# An antibody Fv against an AraC/XylS-type helix-turn-helix domain

The target, an HTH araC/xylS-type domain-containing protein from Lachnoclostridium sp. An169: MLDIMNYIFENYQNITLRRIARHFGYSEPYLCSFFQEETHSTFSKIIRDFRIKQAEKLLQTTDLKLNEICDSIDYSDVTHFIRDFKKQYGSTPIKYRKQFS

The starting Fv: VH: EVQLQESGPSLVKPSQTLSLTCSVTGDSITEDIDSWIRKFPGNKLEYMGYILYDGSTDYHPSLKSRISITRDTSKNQYYLQLNSVTTEDTATYYCASDDDMVWGAGTTVTVSS VL: DIVLTQSPATLSVTPGDSVSLSCRASQSVDDDLHWYQQKSHESPRLLIKYASTLESGIPSRFSGSGSGTDFTLSINSVETEDFGMYFCQQSLESIATFGGGTKLEIK

Computed backbone of the complex, before any changes:
């Protein structure tokens, strides 16, 4: 449990359910059930939340443009990034960054 | 608070170009996803497309051949251009802020000879 | 394209009744489903965002539930000001889609 979450933490930029399954010796269906039971969430949502949290830190600590942030956190679509960020933090990335200037 | 207001003609002839303006106050259009949405007679809603903070756009697949969304950041306005209109384009047109999930008041456009 | 089907098309009720409006998606939209109210001659007003989050300033008699493909907007004890059109919207795709609407009218 904790080991799986730490592995995700350290590898979030290029992690897949299959990679976790191979690393820990589990089946993918078992891992899906595990995430649902332990976190009430899916693997995809956990990774998305990690990526958005990293974006929040980059918005506060750097002057990177949104497309550069997307590249850094492995988001391919800026529109999805903006929407996911707003869902989690309540405002768009640009408005959020302004709160700290 | 953000406010949006549509302006433009209420009547357009078939085959002409429909041009509408959205004037935005209370927030900068360069900080939002800014969209156009229309409501047909019979209450069907269609999301026509958007313009992002950096000026990039995307459009409903059925409209891509004749729609253009542009902006003037110095006026805090963005625009809809719909070419080659037919009577099927008769609708109430709204501009909207996707970030704030707020709509303008709407402007009704009739396409008729 | 994600198709949203709202039912019923019309609900006729007396003030004080409690009602539920349905929105069904042709494929999962997770919780990226929103509810709007539109009264005559007004612009749409957001009621519920992300399936169940009540928008600030909206009366608590409104609530939303569901995830995936089946969603419900509930109005507990309808008031006269609640009559009008109700639309669901999905925002999972960049180009959003809307349901056909449910008209709530006085019996």
């Amino acid at each position: 449990m904790l080991d799986i979450m730490n592995y995700i933490f350290e590898n979030y930029q290029n992690i897949t359910l299959r990679r976790i399954a191979r690393h820990f010796g589990y089946s993918e269906p078992y891992l899906c059930s595990f995430f649902q039971e332990e976190t009430h969430s899916t693997f995809s949502k956990i990774i998305r939340d990690f990526r958005i949290k990293q974006a929040e830190k980059l918005l506060q600590t750097t002057d990177l443009k949104l497309n550069e942030i997307c590249d850094s956190i492995d988001y391919s679509d800026v529109t999805h990034f903006i929407r996911d960020f707003k869902k989690q933090y309540g405002s768009t990335p640009i408005k959020y960054r302004k709160q700290f200037s | 608070e953000v406010q949006l207001q549509e302006s433009g003609p209420s009547l357009v002839k078939p085959s002409q170009t429909l041009s509408l303006t959205c004037s935005v106050t209370g927030d900068s259009i360069t900080e939002d996803i800014d969209s156009w949405i229309r409501k047909f007679p019979g209450n069907k809603l269609e999301y026509m497309g958007y313009i992002l903070y950096d000026g990039s756009t995307d459009y409903h697949p059925s409209l891509k051949s004749r729609i253009s969304i542009t902006r003037d950041t110095s006026k805090n306005q963005y625009y809809l251009q719909l070419n080659s209109v037919t009577t099927e384009d008769t609708a109430t047109y709204y501009c909207a802020s996707d970030d704030d999930m707020v709509w303008g008041a709407g402007t009704t456009v009739t396409v008729s000879s | 394209d994600i198709v949203l089907t709202q039912s019923p098309a019309t609900l006729s009720v007396t003030p004080g009744d409690s009602v539920s409006l349905s929105c069904r998606a042709s494929q999962s939209v997770d919780d990226d489903l929103h509810w709007y109210q539109q009264k005559s001659h007004e612009s749409p007003r957001l009621l519920i965002k992300y399936a169940s989050t009540l928008e600030s300033g909206i009366p608590s008699r409104f609530s939303g539930s569901g995830s995936g493909t089946d969603f419900t907007l509930s109005i507990n004890s309808v008031e006269t000001e609640d009559f009008g059109m109700y639309f669901c919207q999905q925002s999972l795709e960049s180009i959003a889609t809307f349901g056909g609407g449910t008209k709530l009218e006085i019996k």

The target site combined basic residues (R83, K86, K87, K95, K98), a hydrophobic patch (L66, V78, I82, I94) and polar residues such as D77, T79, H80 and T92. Binder residues are marked VH or VL and numbered sequentially along each chain. Nothing here was measured: every structure and outcome was computed.

## Around target R83 and K87

The first mutant, VL Y50L, replaced a CDR-L2 tyrosine that lay against target K87. With leucine in place, predicted binding was weaker than for the starting design, which remained the incumbent, the best design so far. No reliable pose emerged, but a flat ring may support the lysine's hydrocarbon stem better than a branched side chain does.

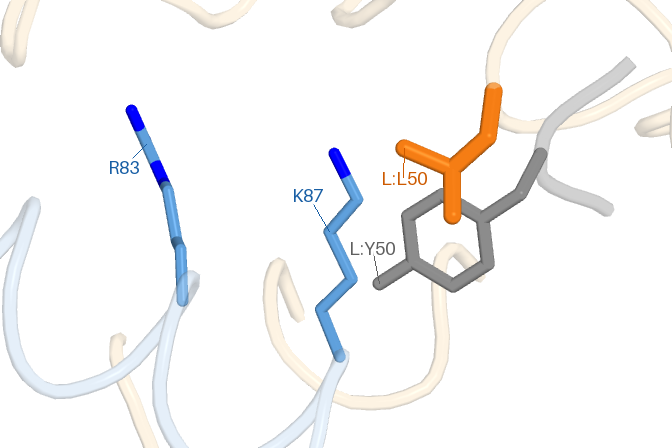
VL Y50L beside target R83 and K87, with the old side chain gray, the new one orange and target residues blue. Only one of the repeated predictions is pictured each time, with dashes for its possible hydrogen bonds; some don't hold up in repeat predictions, and the text doesn't count them.

The next mutant paired VH D98E in CDR-H3 with VL S91T in CDR-L3, where the old residues made backbone hydrogen bonds to target K86 and R83, respectively. There was reason to expect stronger binding, and the pair entered the incumbent. VH E98 packed against target R83 and formed a salt bridge with it, while VL T91 only grazed that arginine. Glutamate's extra methylene plausibly supplied the reach, although neither substitution was tested alone.

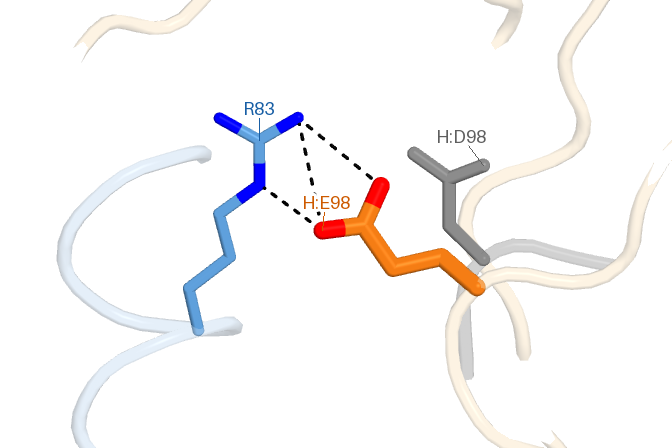
VH D98E beside target R83.

VL S94K changed a CDR-L3 serine that hydrogen-bonded to target D77 and, through its backbone, to R83. For predicted binding it was beneficial, and it was carried forward. The lysine kept the backbone bond, packed against target D77, T79 and H80, and formed a salt bridge with D77. A long, positive side chain apparently suited this acidic spot in a mostly basic site.

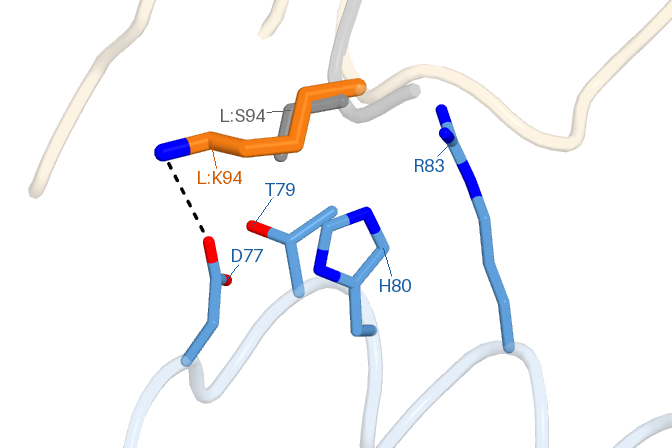
VL S94K with target D77, T79, H80 and R83.

## The VH loops and the hydrophobic patch

VH E31D shortened a CDR-H1 glutamate that lay against target I94, K95 and K98, with a salt bridge to K98 and a backbone hydrogen bond to T92. The substitution was modelled as binding-neutral and was not kept. Aspartate made the same contacts, suggesting that either acid was long enough.

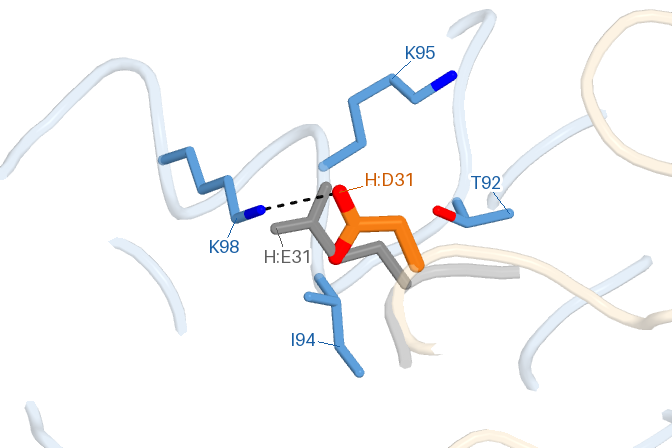
VH E31D with target T92, I94, K95 and K98.

A triple mutant combined VH Y53V, E98Y and D99Y. VH Y53, in CDR-H2, had covered the hydrophobic patch, and the two acids had formed salt bridges with target R83 and K95, respectively. So edited, the Fv was predicted to bind far less strongly, and the incumbent stood. The mutant could not be placed with confidence. Removing two acids facing a basic surface was a plausible cause, but the three effects could not be separated.

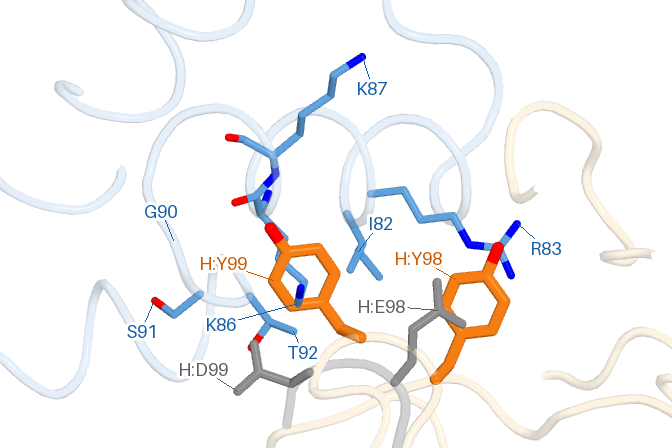
VH D99Y and E98Y, laid onto the incumbent's pose, with target I82, R83, K86, K87, G90, S91 and T92.

VH Y53N changed only the tyrosine covering target L66, V78, I82 and I94. Given this substitution, the mutant was expected to roughly equal the incumbent, which was retained. Asparagine merely brushed target L66, I82 and I94, while VH L52 now packed against V78. That neighbour may have compensated for the missing ring.

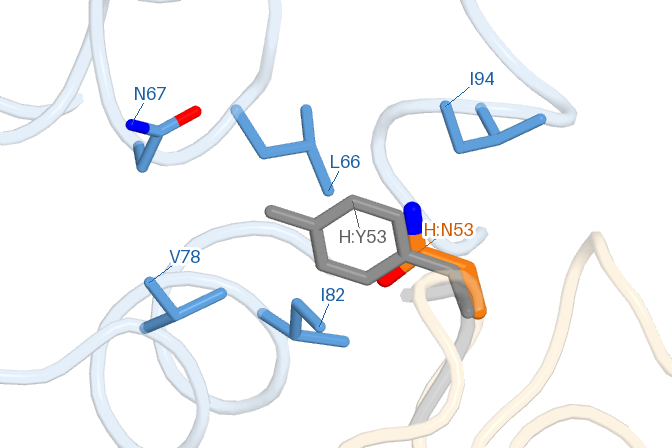
VH Y53N with target L66, N67, V78, I82 and I94.

## CDR-L3 and CDR-H2

VL K94Y replaced the lysine that paired with target D77 and rested on T79 and H80. With tyrosine in place, computed binding was far weaker than for the incumbent, so lysine stayed. There was no trustworthy pose to inspect, but a neutral ring cannot form the salt bridge and may also have fitted poorly.

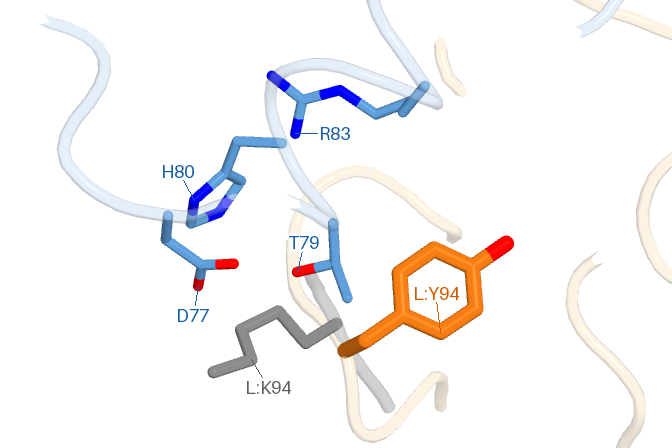
VL K94Y with target D77, T79, H80 and R83.

VH L52G and Y53F came together. The leucine had lightly touched target V78, T79 and I82, beside the tyrosine on the hydrophobic patch. There was reason to expect much weaker binding, and the pair was dropped. No convincing pose was found. Since VH position 53 had tolerated asparagine, a loop loosened by glycine seemed the likelier cause, though this was not isolated.

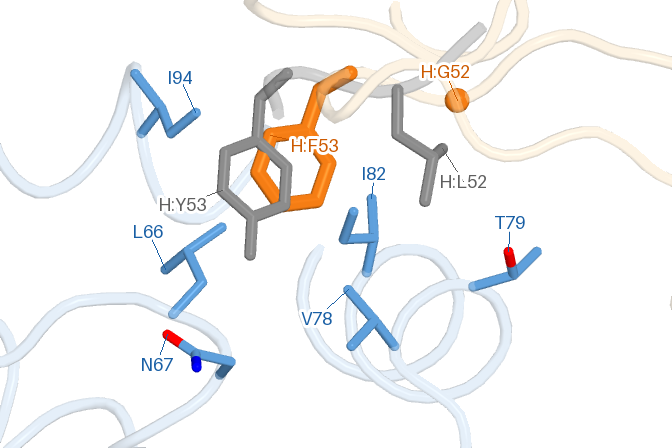
VH Y53F and L52G with target L66, N67, V78, T79, I82 and I94.

Another mutant joined VH Y53H, VH D100P and VL A96Q. The tyrosine had covered the patch, the aspartate had formed a salt bridge with target K95, and the alanine had no consistent contact. The combination was beneficial for predicted binding and became the incumbent.

VH H53 packed against target L66 and I94, VH P100 scarcely reached K95, and VL Q96 settled against R83. VH E98 lost its packing on target R83 but gained a backbone hydrogen bond to K86. VH D99 gained one to target K95 and also packed against target S91. The new glutamine contact and a reshaped CDR-H3 may have outweighed the lost salt bridge, but no single substitution could be credited.

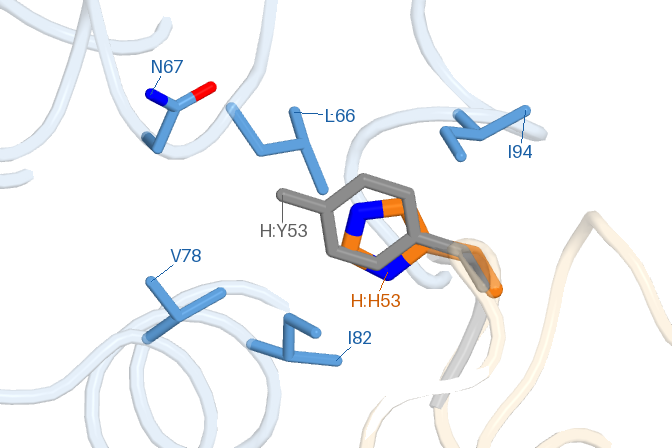
VH Y53H with target L66, N67, V78, I82 and I94.

## The CDR1 loops and CDR-H3

VH T30R, VH I33L and VL D31G altered residues that, respectively, grazed target I94, packed against I82 and formed a salt bridge with K87. Together they were a large loss for predicted binding and were discarded. The pose was uncertain. Adding a positive charge and removing a negative one probably suited the basic site poorly, and altered packing may have contributed.

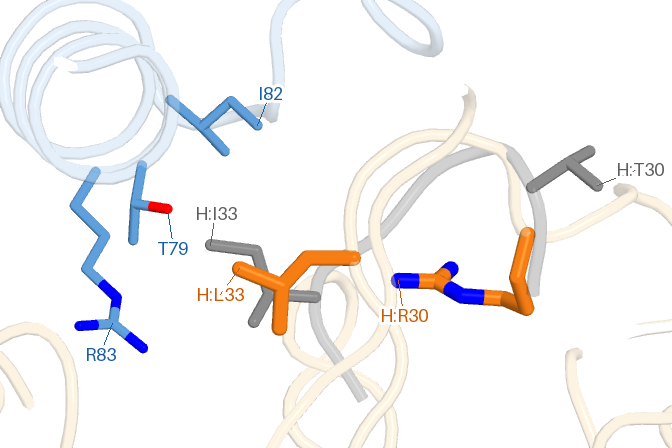
VH I33L and T30R with target T79, I82 and R83.

VH D99Y was then tried alone. The aspartate had packed against target K86, S91, T92 and K95, hydrogen-bonded to the T92 backbone and formed a salt bridge with K95. With this change, the Fv was predicted to bind less strongly, and aspartate stayed. Tyrosine packed only against target K86 and G90. A new salt bridge from VH D32 to target K86 apparently could not replace the lost polar network.

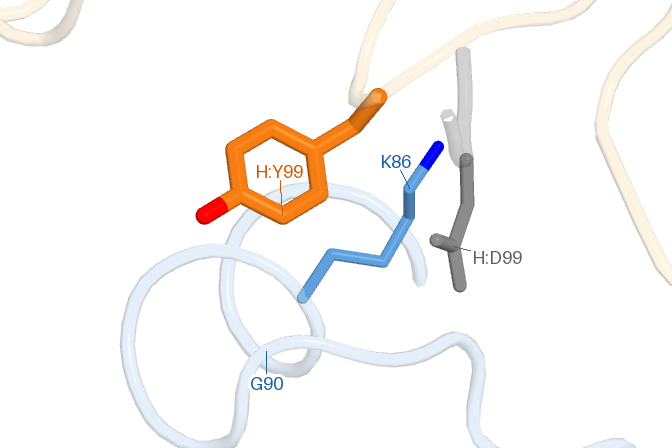
VH D99Y with target K86 and G90, the incumbent laid onto the new pose.

VH D99Y returned with VL Q96H, changing both that aspartate and the glutamine resting on target R83. Given both, the mutant was expected to fall short of the incumbent and was set aside. The tyrosine lay against target R83 and K86, with a backbone hydrogen bond to K86, while the histidine found no stable partner. Losing the aspartate's network probably mattered again; the histidine's share was unclear.

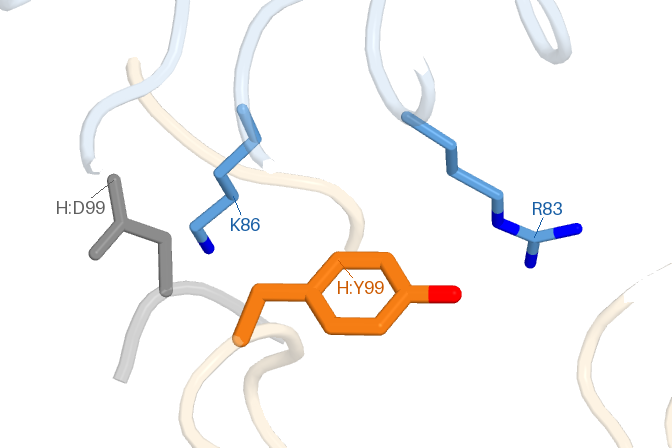
VH D99Y with target R83 and K86, the incumbent laid onto the new pose.

## Around target K86, K87 and K95

VL Y50F removed the hydroxyl from a tyrosine that now hydrogen-bonded to target K86 and lay against K87. With phenylalanine in place, predicted binding was about the same, and the incumbent was unchanged. The packing survived without the hydrogen bond. Set beside the leucine mutant, this suggested that the ring mattered more than the hydroxyl.

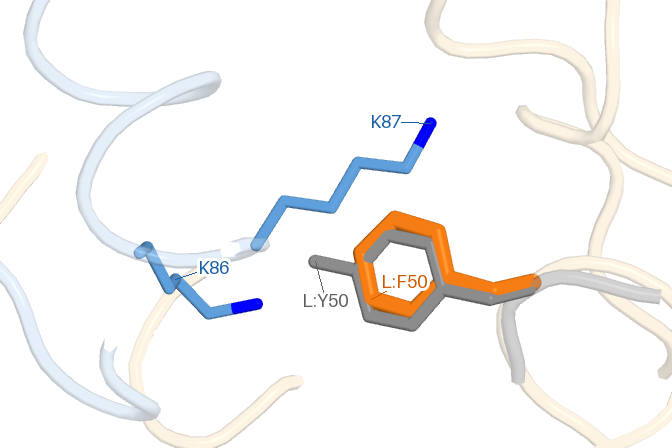
VL Y50F with target K86 and K87.

VL D31E and T91I changed an aspartate paired with target K87 and a threonine that skimmed R83. There was reason to expect neither stronger nor weaker binding, and the pair was not adopted. Glutamate formed salt bridges with target K45 and K87, isoleucine made no lasting contact, and VL Y50 lost its bond to target K86. Gains and losses may have cancelled.

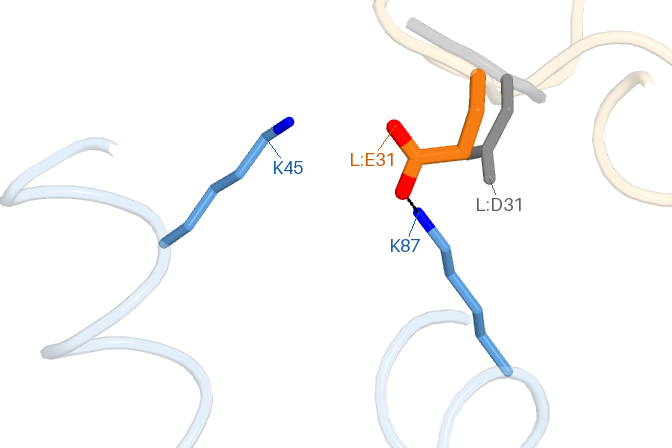
VL D31E with target K45 and K87.

VH T30R, I33L and D99N changed the threonine near target I94, the isoleucine on I82 and the aspartate bonded to T92 and K95. For predicted binding, the set was very harmful, and it was rejected. No dependable pose was available to explain why. A less negative Fv may again have matched the site poorly, although the shared VH T30R and I33L pair could underlie both this loss and the earlier one.

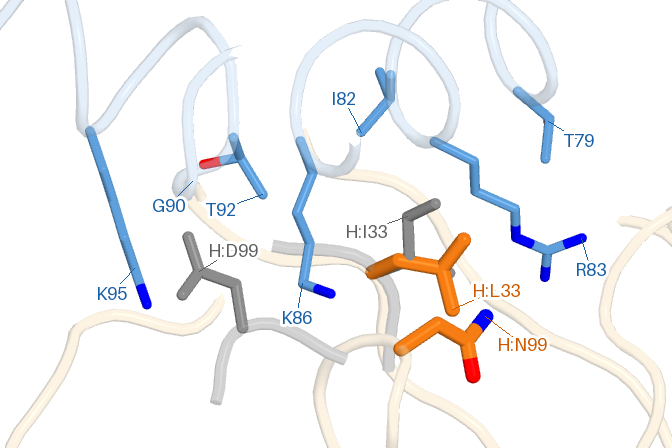
VH D99N and I33L, laid onto the incumbent's pose, with target T79, I82, R83, K86, G90, T92 and K95.

## The whole interface

The best design carried VH Y53H, D98E and D100P with VL S91T, S94K and A96Q. Its predicted binding was far better than that of the starting Fv, and its interface was modelled with moderate confidence.

The final Fv: VH: EVQLQESGPSLVKPSQTLSLTCSVTGDSITEDIDSWIRKFPGNKLEYMGYILHDGSTDYHPSLKSRISITRDTSKNQYYLQLNSVTTEDTATYYCASEDPMVWGAGTTVTVSS VL: DIVLTQSPATLSVTPGDSVSLSCRASQSVDDDLHWYQQKSHESPRLLIKYASTLESGIPSRFSGSGSGTDFTLSINSVETEDFGMYFCQQTLEKIQTFGGGTKLEIK

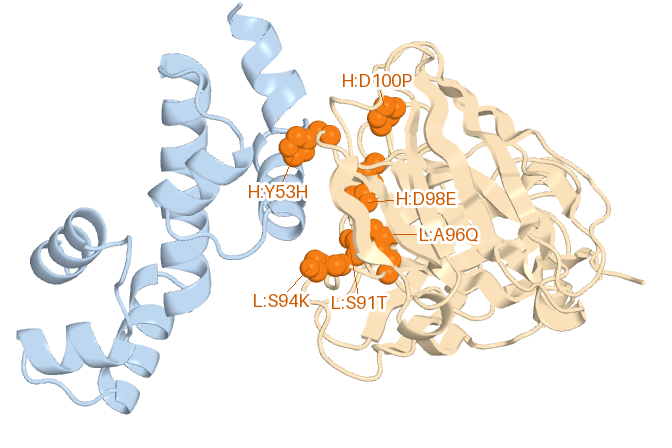
The final complex, with the target pale blue, the binder pale orange and side chains that differ from the start as orange spheres.

The predictions favored acids facing the target's basic residues: VH E98 at R83, VH D27 and D99 at K95, either acid at VH 31 for K98, and VL D31 and D32 at K87. The local exception was target D77, best met by lysine at VL 94. They also favored an aromatic ring at VL 50 against target K87. In the best design VL Q96 rested on target R83, and VH I33 and H53 met the hydrophobic patch, although VH 53 also tolerated a smaller polar residue.

The predictions argued against tyrosine at VH 99 or VL 94 and leucine at VL 50. On evidence from combined substitutions only, they also discouraged glycine at VH 52, the VH T30R and I33L pair, and stripping the acids from both VH 98 and 99.